# Mutating a helical minibinder against a DinB family protein

The surface covered by this minibinder runs along the first helix of a DinB family protein from a Dehalococcoidia bacterium. Acidic side chains dot its length, with a small nonpolar patch near the middle and arginines toward the far end. The binder lays two helices across it.

Target sequence: MEREMPEDSIALLLTQIDGARAELRALLRGLPEQAITQRPPSGKWSVLENVRHLLFAKQAHIAKLLRERPAWSPLGFTPESMRATRKLPEITADGPGIDGVWAAWDDVHQGTVRRVNAARPPETERALTRHLKHLQAHQLVIERLVRQRSK

Starting binder: SRRRREEEEEEDEELLRQIARTLASLIRRLRRLQRQGASPEDIQEMKRAIMRAYRLFIRVLRRLARRRRR

Computed backbone of the complex, before any changes:
Amino acid sequence: MEREMPEDSIALLLTQIDGARAELRALLRGLPEQAITQRPPSGKWSVLENVRHLLFAKQAHIAKLLRERPAWSPLGFTPESMRATRKLPEITADGPGIDGVWAAWDDVHQGTVRRVNAARPPETERALTRHLKHLQAHQLVIERLVRQRSK
Amino acid sequence: SRRRREEEEEEDEELLRQIARTLASLIRRLRRLQRQGASPEDIQEMKRAIMRAYRLFIRVLRRLARRRRR
Repeated sequence: MEREMPEDSIALLLTQIDGARAELRALLRGLPEQAITQRPPSGKWSVLENVRHLLFAKQAHIAKLLRERPAWSPLGFTPESMRATRKLPEITADGPGIDGVWAAWDDVHQGTVRRVNAARPPETERALTRHLKHLQAHQLVIERLVRQRSK
Repeated sequence: SRRRREEEEEEDEELLRQIARTLASLIRRLRRLQRQGASPEDIQEMKRAIMRAYRLFIRVLRRLARRRRR
């Protein structure tokens, strides 16, 4: 079976990821600092923690695809058990500002695009599909948090 | 073969449908950003994503047209 379609499918997935990121960026620009940094009363992750998790997840997903050990960003965020297993830097009490987290995430994203396009392992389409779904899921979580605070 | 050619056309037709759904979704998101008063920078980023999807649609459409002529 000929595989001439994977290049187009990958390009479409990368385009969808770009669109999701653009929409999320616009949402974040409209939020006061308190809405970004405070966890909801439920104890679930804050908006900032969700974005830091998206940074971590991009590195994790792409490292698995490319069979690499990533240079873990200290700005990423994930559950404690996963942090210990992956030898991630300790999360500081101060936490990074949202602009710094976004800049780190964007830098990782740009490097990811270059490396994935250069290597194109057979699993690329599947991995990017999972990555997009994970991004969209956390984007929905962030949108719900924003709606809850505006009440 | 005829079967292989038919499979390639079907794959292109399915990809075109996927791109069209993506375009519709991105356009809805652009309209949402515009209604919400998003910054020109954020609007432009969404427009770039739409243009990338559109160019991909045209590329696949041209490929399908070539395959159908055989």

All structures and outcomes here are computed predictions, so real binding may differ. Each variant is made from, and compared with, the best design so far, called the incumbent.

## E45R

Glu45, on the binder's second helix, only grazes target Ala22. With arginine there, the variant ranks far lower. It has no reliable docked arrangement, perhaps because the new positive charge sits near target Arg25 and Arg29.

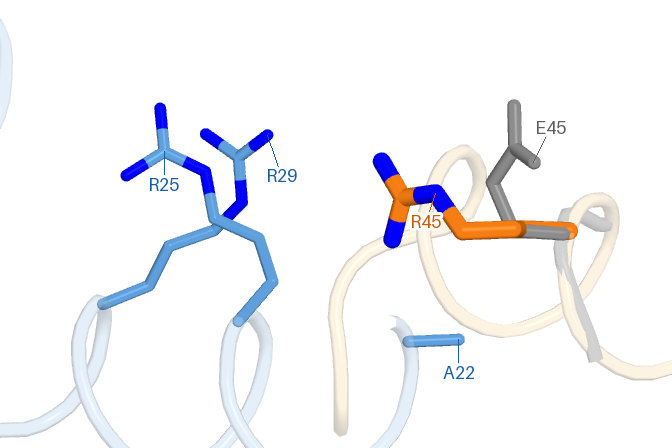
E45R overlaid on the earlier pose near target Ala22, Arg25 and Arg29, with the old side chain gray, the new one orange and target residues blue. Dashes in these pictures mark polar contacts in a single prediction; a bond that most other predictions lack is treated as absent in the text.

## R29Q and R59Y

Both binder arginines form salt bridges: Arg29, on the first helix, with target Glu23, and Arg59, on the second, with target Asp8. Computed binding goes down sharply. The binder shifts, leaving Gln29 without a lasting partner and Tyr59 against target Asp18, Gly19 and Ala22. Losing charge pairs at both ends probably lets it slide.

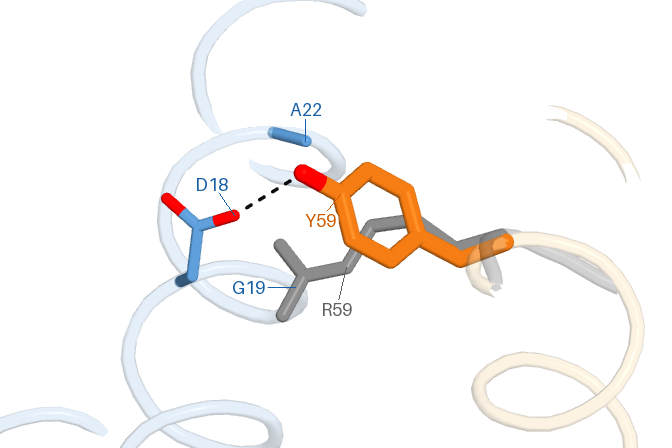
R59Y in the new pose, with the old binder overlaid, near target Asp18, Gly19 and Ala22.

## E8Q and I19M

On the first helix, binder Glu8 has no consistent partner, while Ile19 rests against target Leu12. The calculation strongly disfavors this pair, and the binder's placement becomes uncertain. Disturbed nonpolar packing is plausible, though neither mutation is tested alone.

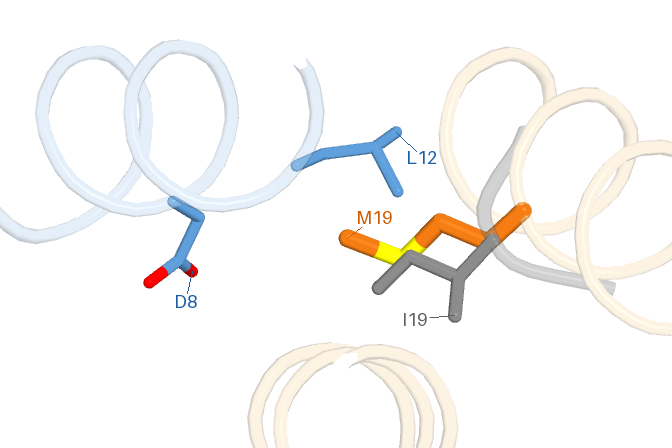
I19M beside target Asp8 and Leu12.

## E7R and R59K

Binder Glu7 makes no sustained contact, and Arg59 pairs with target Asp8. This variant ranks higher and becomes the incumbent. Lys59 keeps the salt bridge, while Arg7 finds no regular partner. Extra positive charge may suit the target's acidic N-terminal region, but the contacts do not show which mutation helps.

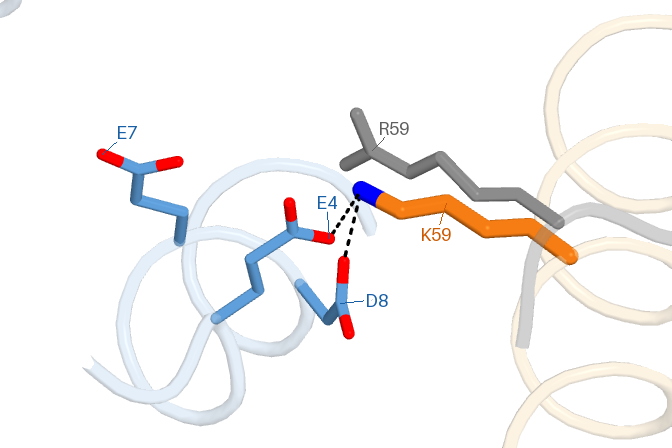
R59K near target Glu4, Glu7 and Asp8.

## R63M

Binder Arg63, late in the second helix, forms salt bridges with target Glu4 and Asp8. The predicted effect of methionine is strongly negative, and no dependable pose emerges. Methionine is long but uncharged, which suggests that this position anchors the binder through its charge.

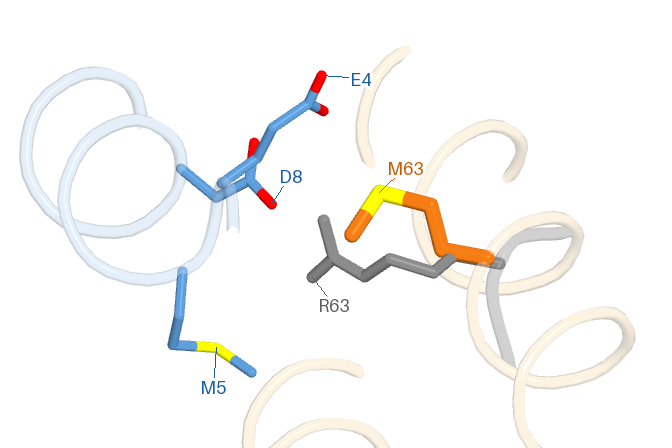
R63M overlaid on the earlier pose near target Glu4, Met5 and Asp8.

## R29M and M46Q

Binder Arg29 pairs with target Glu23, while Met46, on the second helix, lies against Gly19 and Glu23. The variant ranks lower. Met29 touches target Ala22, Glu23 and Ala26, but Gln46 merely brushes Ala22, and binder Arg32 also loses its bridge to Glu23. A new hydrogen bond from binder Ser25 to Glu23 apparently cannot offset the lost charge pairs and packing.

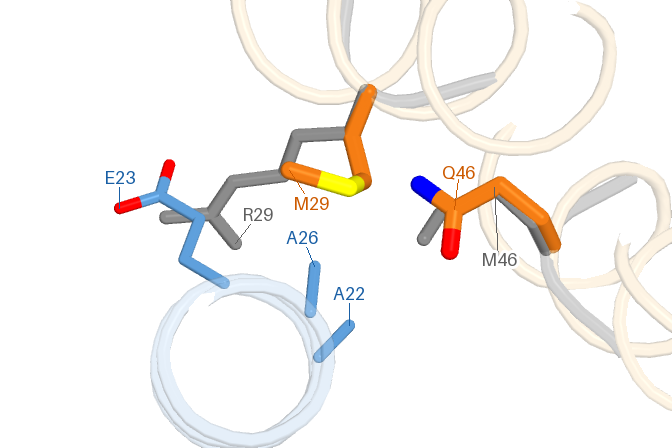
R29M and M46Q in the new pose, with the old binder overlaid, near target Ala22, Glu23 and Ala26.

## V60L

Binder Val60 sits against target Asp8, between the charged positions 59 and 63. Leucine sends computed binding steeply down. It still touches Asp8, so the contacts leave the drop unexplained, although a larger side chain might crowd the neighboring salt bridges.

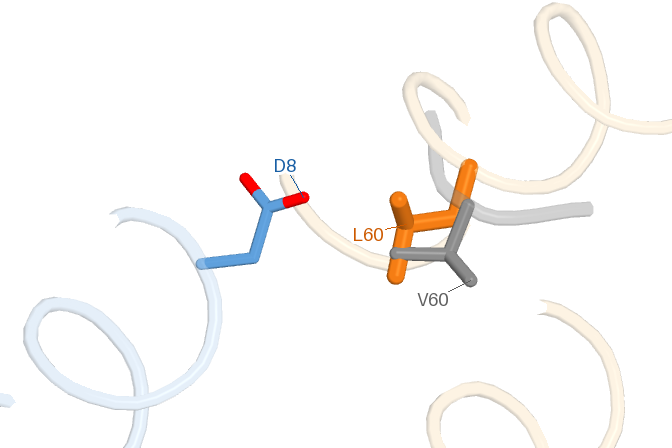
V60L beside target Asp8.

## K59E and R67T

Binder Lys59 pairs with target Asp8, while Arg67, near the binder's C-terminus, has no stable contact in the incumbent. This combination is heavily disfavored by the calculation, which cannot place the binder with confidence. Repulsion between Glu59 and Asp8 is the likeliest cause, though losing Arg67 may contribute.

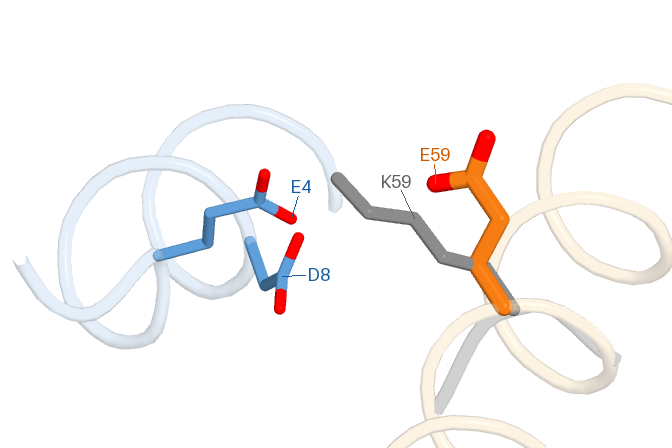
K59E overlaid on the earlier pose near target Glu4 and Asp8.

## L15M

Leu15, on the binder's first helix, touches target Met5 and Asp8. The predicted effect is positive, and the mutation is carried forward. Met15 lies along Asp8 and Ser9, where its flexible, unbranched chain may follow the surface more closely.

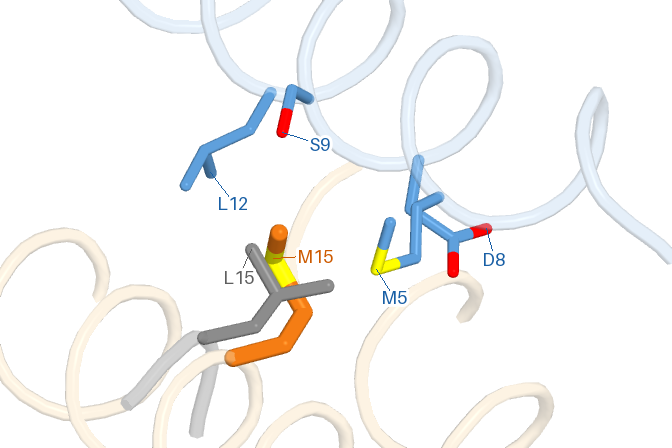
L15M among target Met5, Asp8, Ser9 and Leu12.

## E41F and L56Y

On the second helix, binder Glu41 pairs with target Arg29, and Leu56 nestles against Asp8, Ala11 and Leu12. The variant ranks far lower, with no trustworthy pose. The missing salt bridge, an oversized ring at position 56, or both could be responsible.

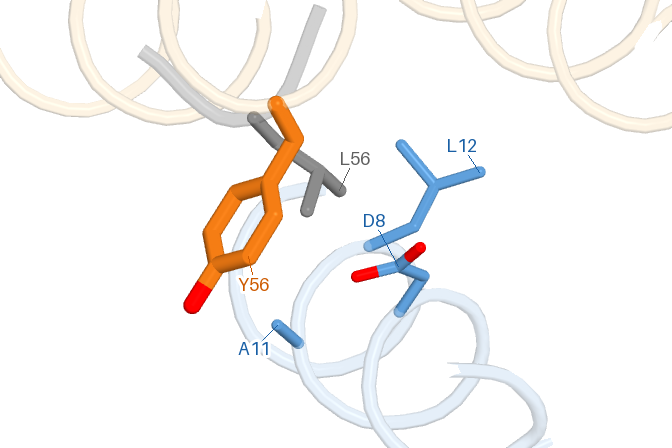
L56Y near target Asp8, Ala11 and Leu12.

## A49I

Binder Ala49, midway along the second helix, hardly reaches target Thr15 and Gly19. With isoleucine, computed binding goes up, giving a new incumbent. Ile49 settles against Asp18 and Gly19, probably filling space left open by glycine's lack of a side chain. Binder Arg52 also gains a hydrogen bond to target Thr15, while Leu56 loses touch with Asp8.

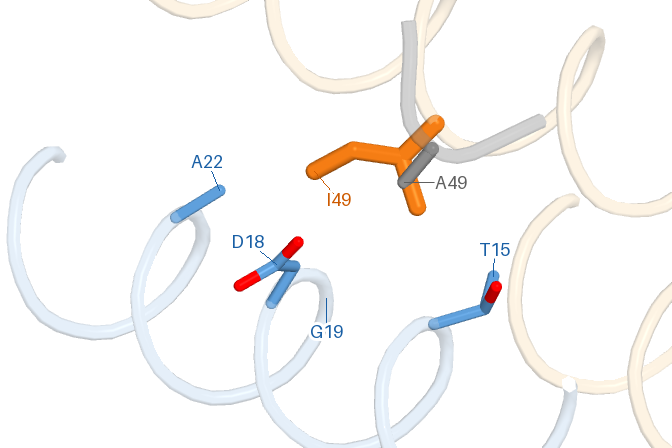
A49I facing target Thr15, Asp18, Gly19 and Ala22.

## R52Y

Binder Arg52 forms a salt bridge with target Asp18 and hydrogen bonds to Thr15 and the Leu14 backbone. Tyrosine leaves the ranking about level, so the incumbent stays. Tyr52 keeps only contact with Thr15. Its ring may compensate, or those polar bonds may add little over bonding with water.

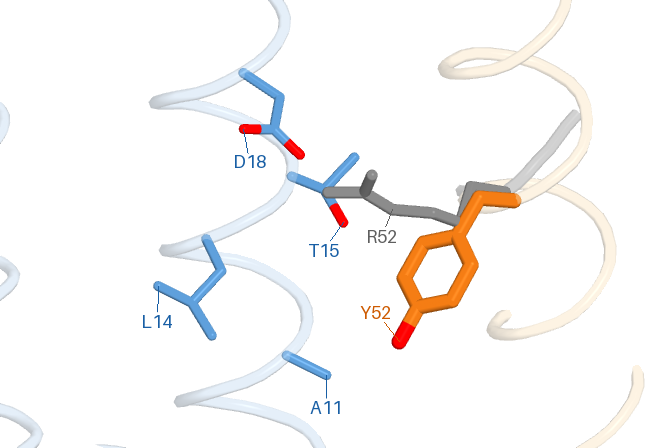
R52Y near target Ala11, Leu14, Thr15 and Asp18.

## I19M and L56T

Binder Ile19 and Leu56 meet target Leu12 from different helices, and Leu56 also covers Ala11. The predicted effect is large and negative. Met19 still reaches Leu12, but Thr56 only skims Asp8, and binder Arg52 loses its hydrogen bond to Thr15. Small, polar threonine probably leaves the patch poorly covered, though methionine may share the blame.

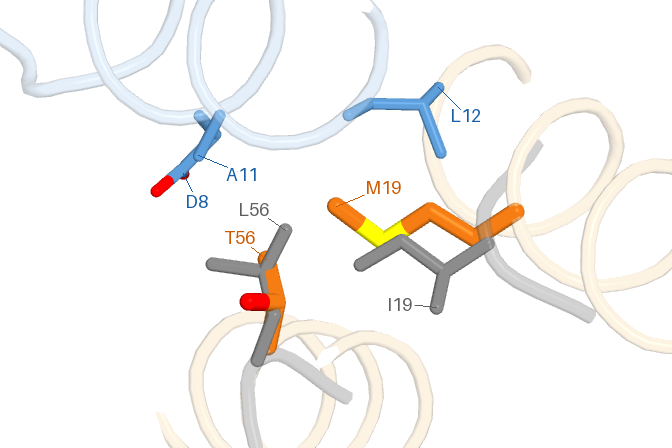
L56T and I19M near target Asp8, Ala11 and Leu12.

## E11L and R32G

On the first helix, binder Glu11 touches target Met5, and Arg32 pairs with Glu23. Computed binding is essentially unchanged, and neither mutation is kept. Leu11 still meets Met5, while Gly32 has no lasting contact. The bridge may be dispensable with binder Arg29 available to Glu23, or the two effects may cancel.

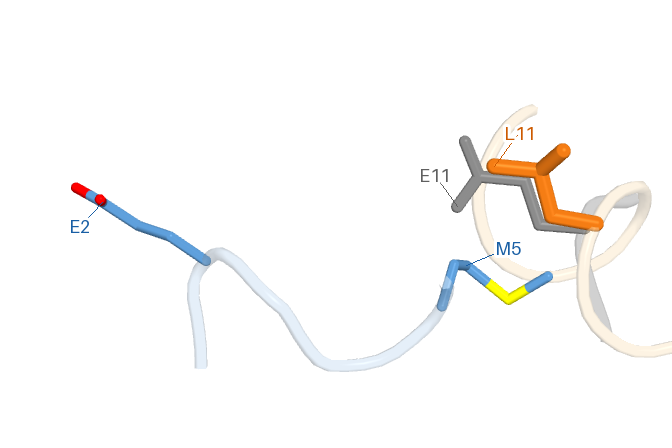
E11L beside target Glu2 and Met5.

## E8S

Binder Glu8 now makes glancing contact with target Arg3. Serine ranks about the same and is not adopted. It has no persistent partner, which suggests that this peripheral position contributes little.

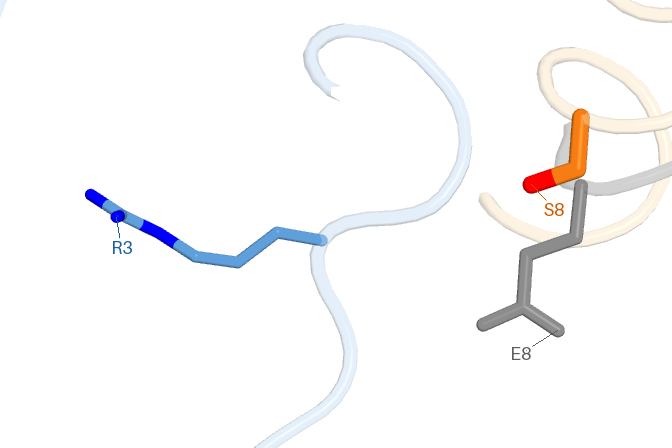
E8S near target Arg3.

## L33N

Binder Leu33, late in the first helix, rests on target Ala26. The calculation has no clear preference, so leucine stays. Asn33 only just reaches Ala26, while binder Thr22 gains a hydrogen bond to target Gln16. The leucine contact appears minor or easily compensated.

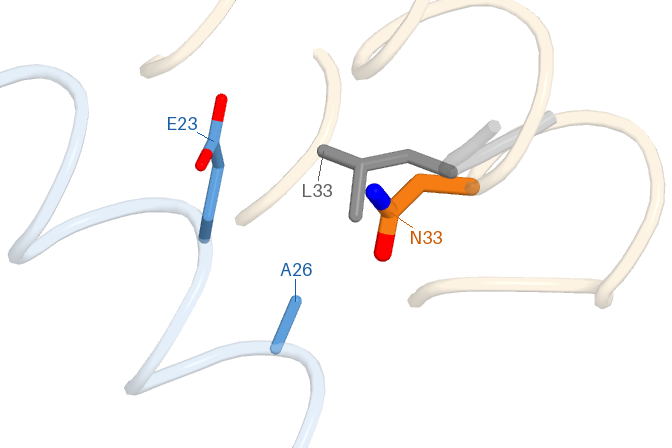
L33N near target Glu23 and Ala26.

## The final design

The best design carries E7R, L15M, A49I and R59K. It ranks far higher than the start, with a confidently predicted interface.

Final binder: SRRRREREEEEDEEMLRQIARTLASLIRRLRRLQRQGASPEDIQEMKRIIMRAYRLFIKVLRRLARRRRR

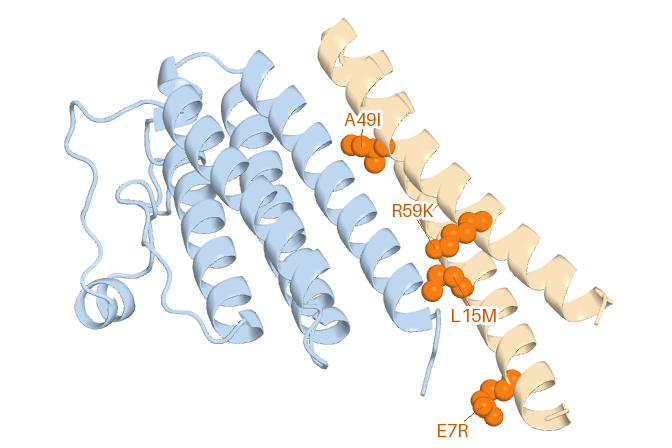
The final complex, with the target pale blue, the binder pale orange and side chains that differ from the start as orange spheres.

## What this target wants

The predictions favor positive charge facing target Glu4 and Asp8. The clearest case is binder Arg63, supported by Lys59 and, in the final model, Arg67. Binder Val60, also against Asp8, is favored over the larger leucine.

Along the middle of the site, they favor moderately sized nonpolar side chains: binder Met15 by target Met5, Asp8 and Ser9, and Ile49 over Asp18 and Gly19. Binder Ile19 and Leu56 on target Leu12 also look worth keeping, though both were changed only in pairs.

At the far end, the favored designs keep binder Arg29 and Met46 against target Glu23, with acidic Glu41, Asp42 and Glu45 toward the target's arginines. Binder positions 8, 33 and 52, and 11 and 32 together, tolerate the substitutions tried.

The calculations argue against arginine at binder position 45, methionine at 63 and leucine at 60. With less certainty, they also disfavor losing the positive charge at 29 or 59, methionine at 19, and tyrosine or threonine at 56.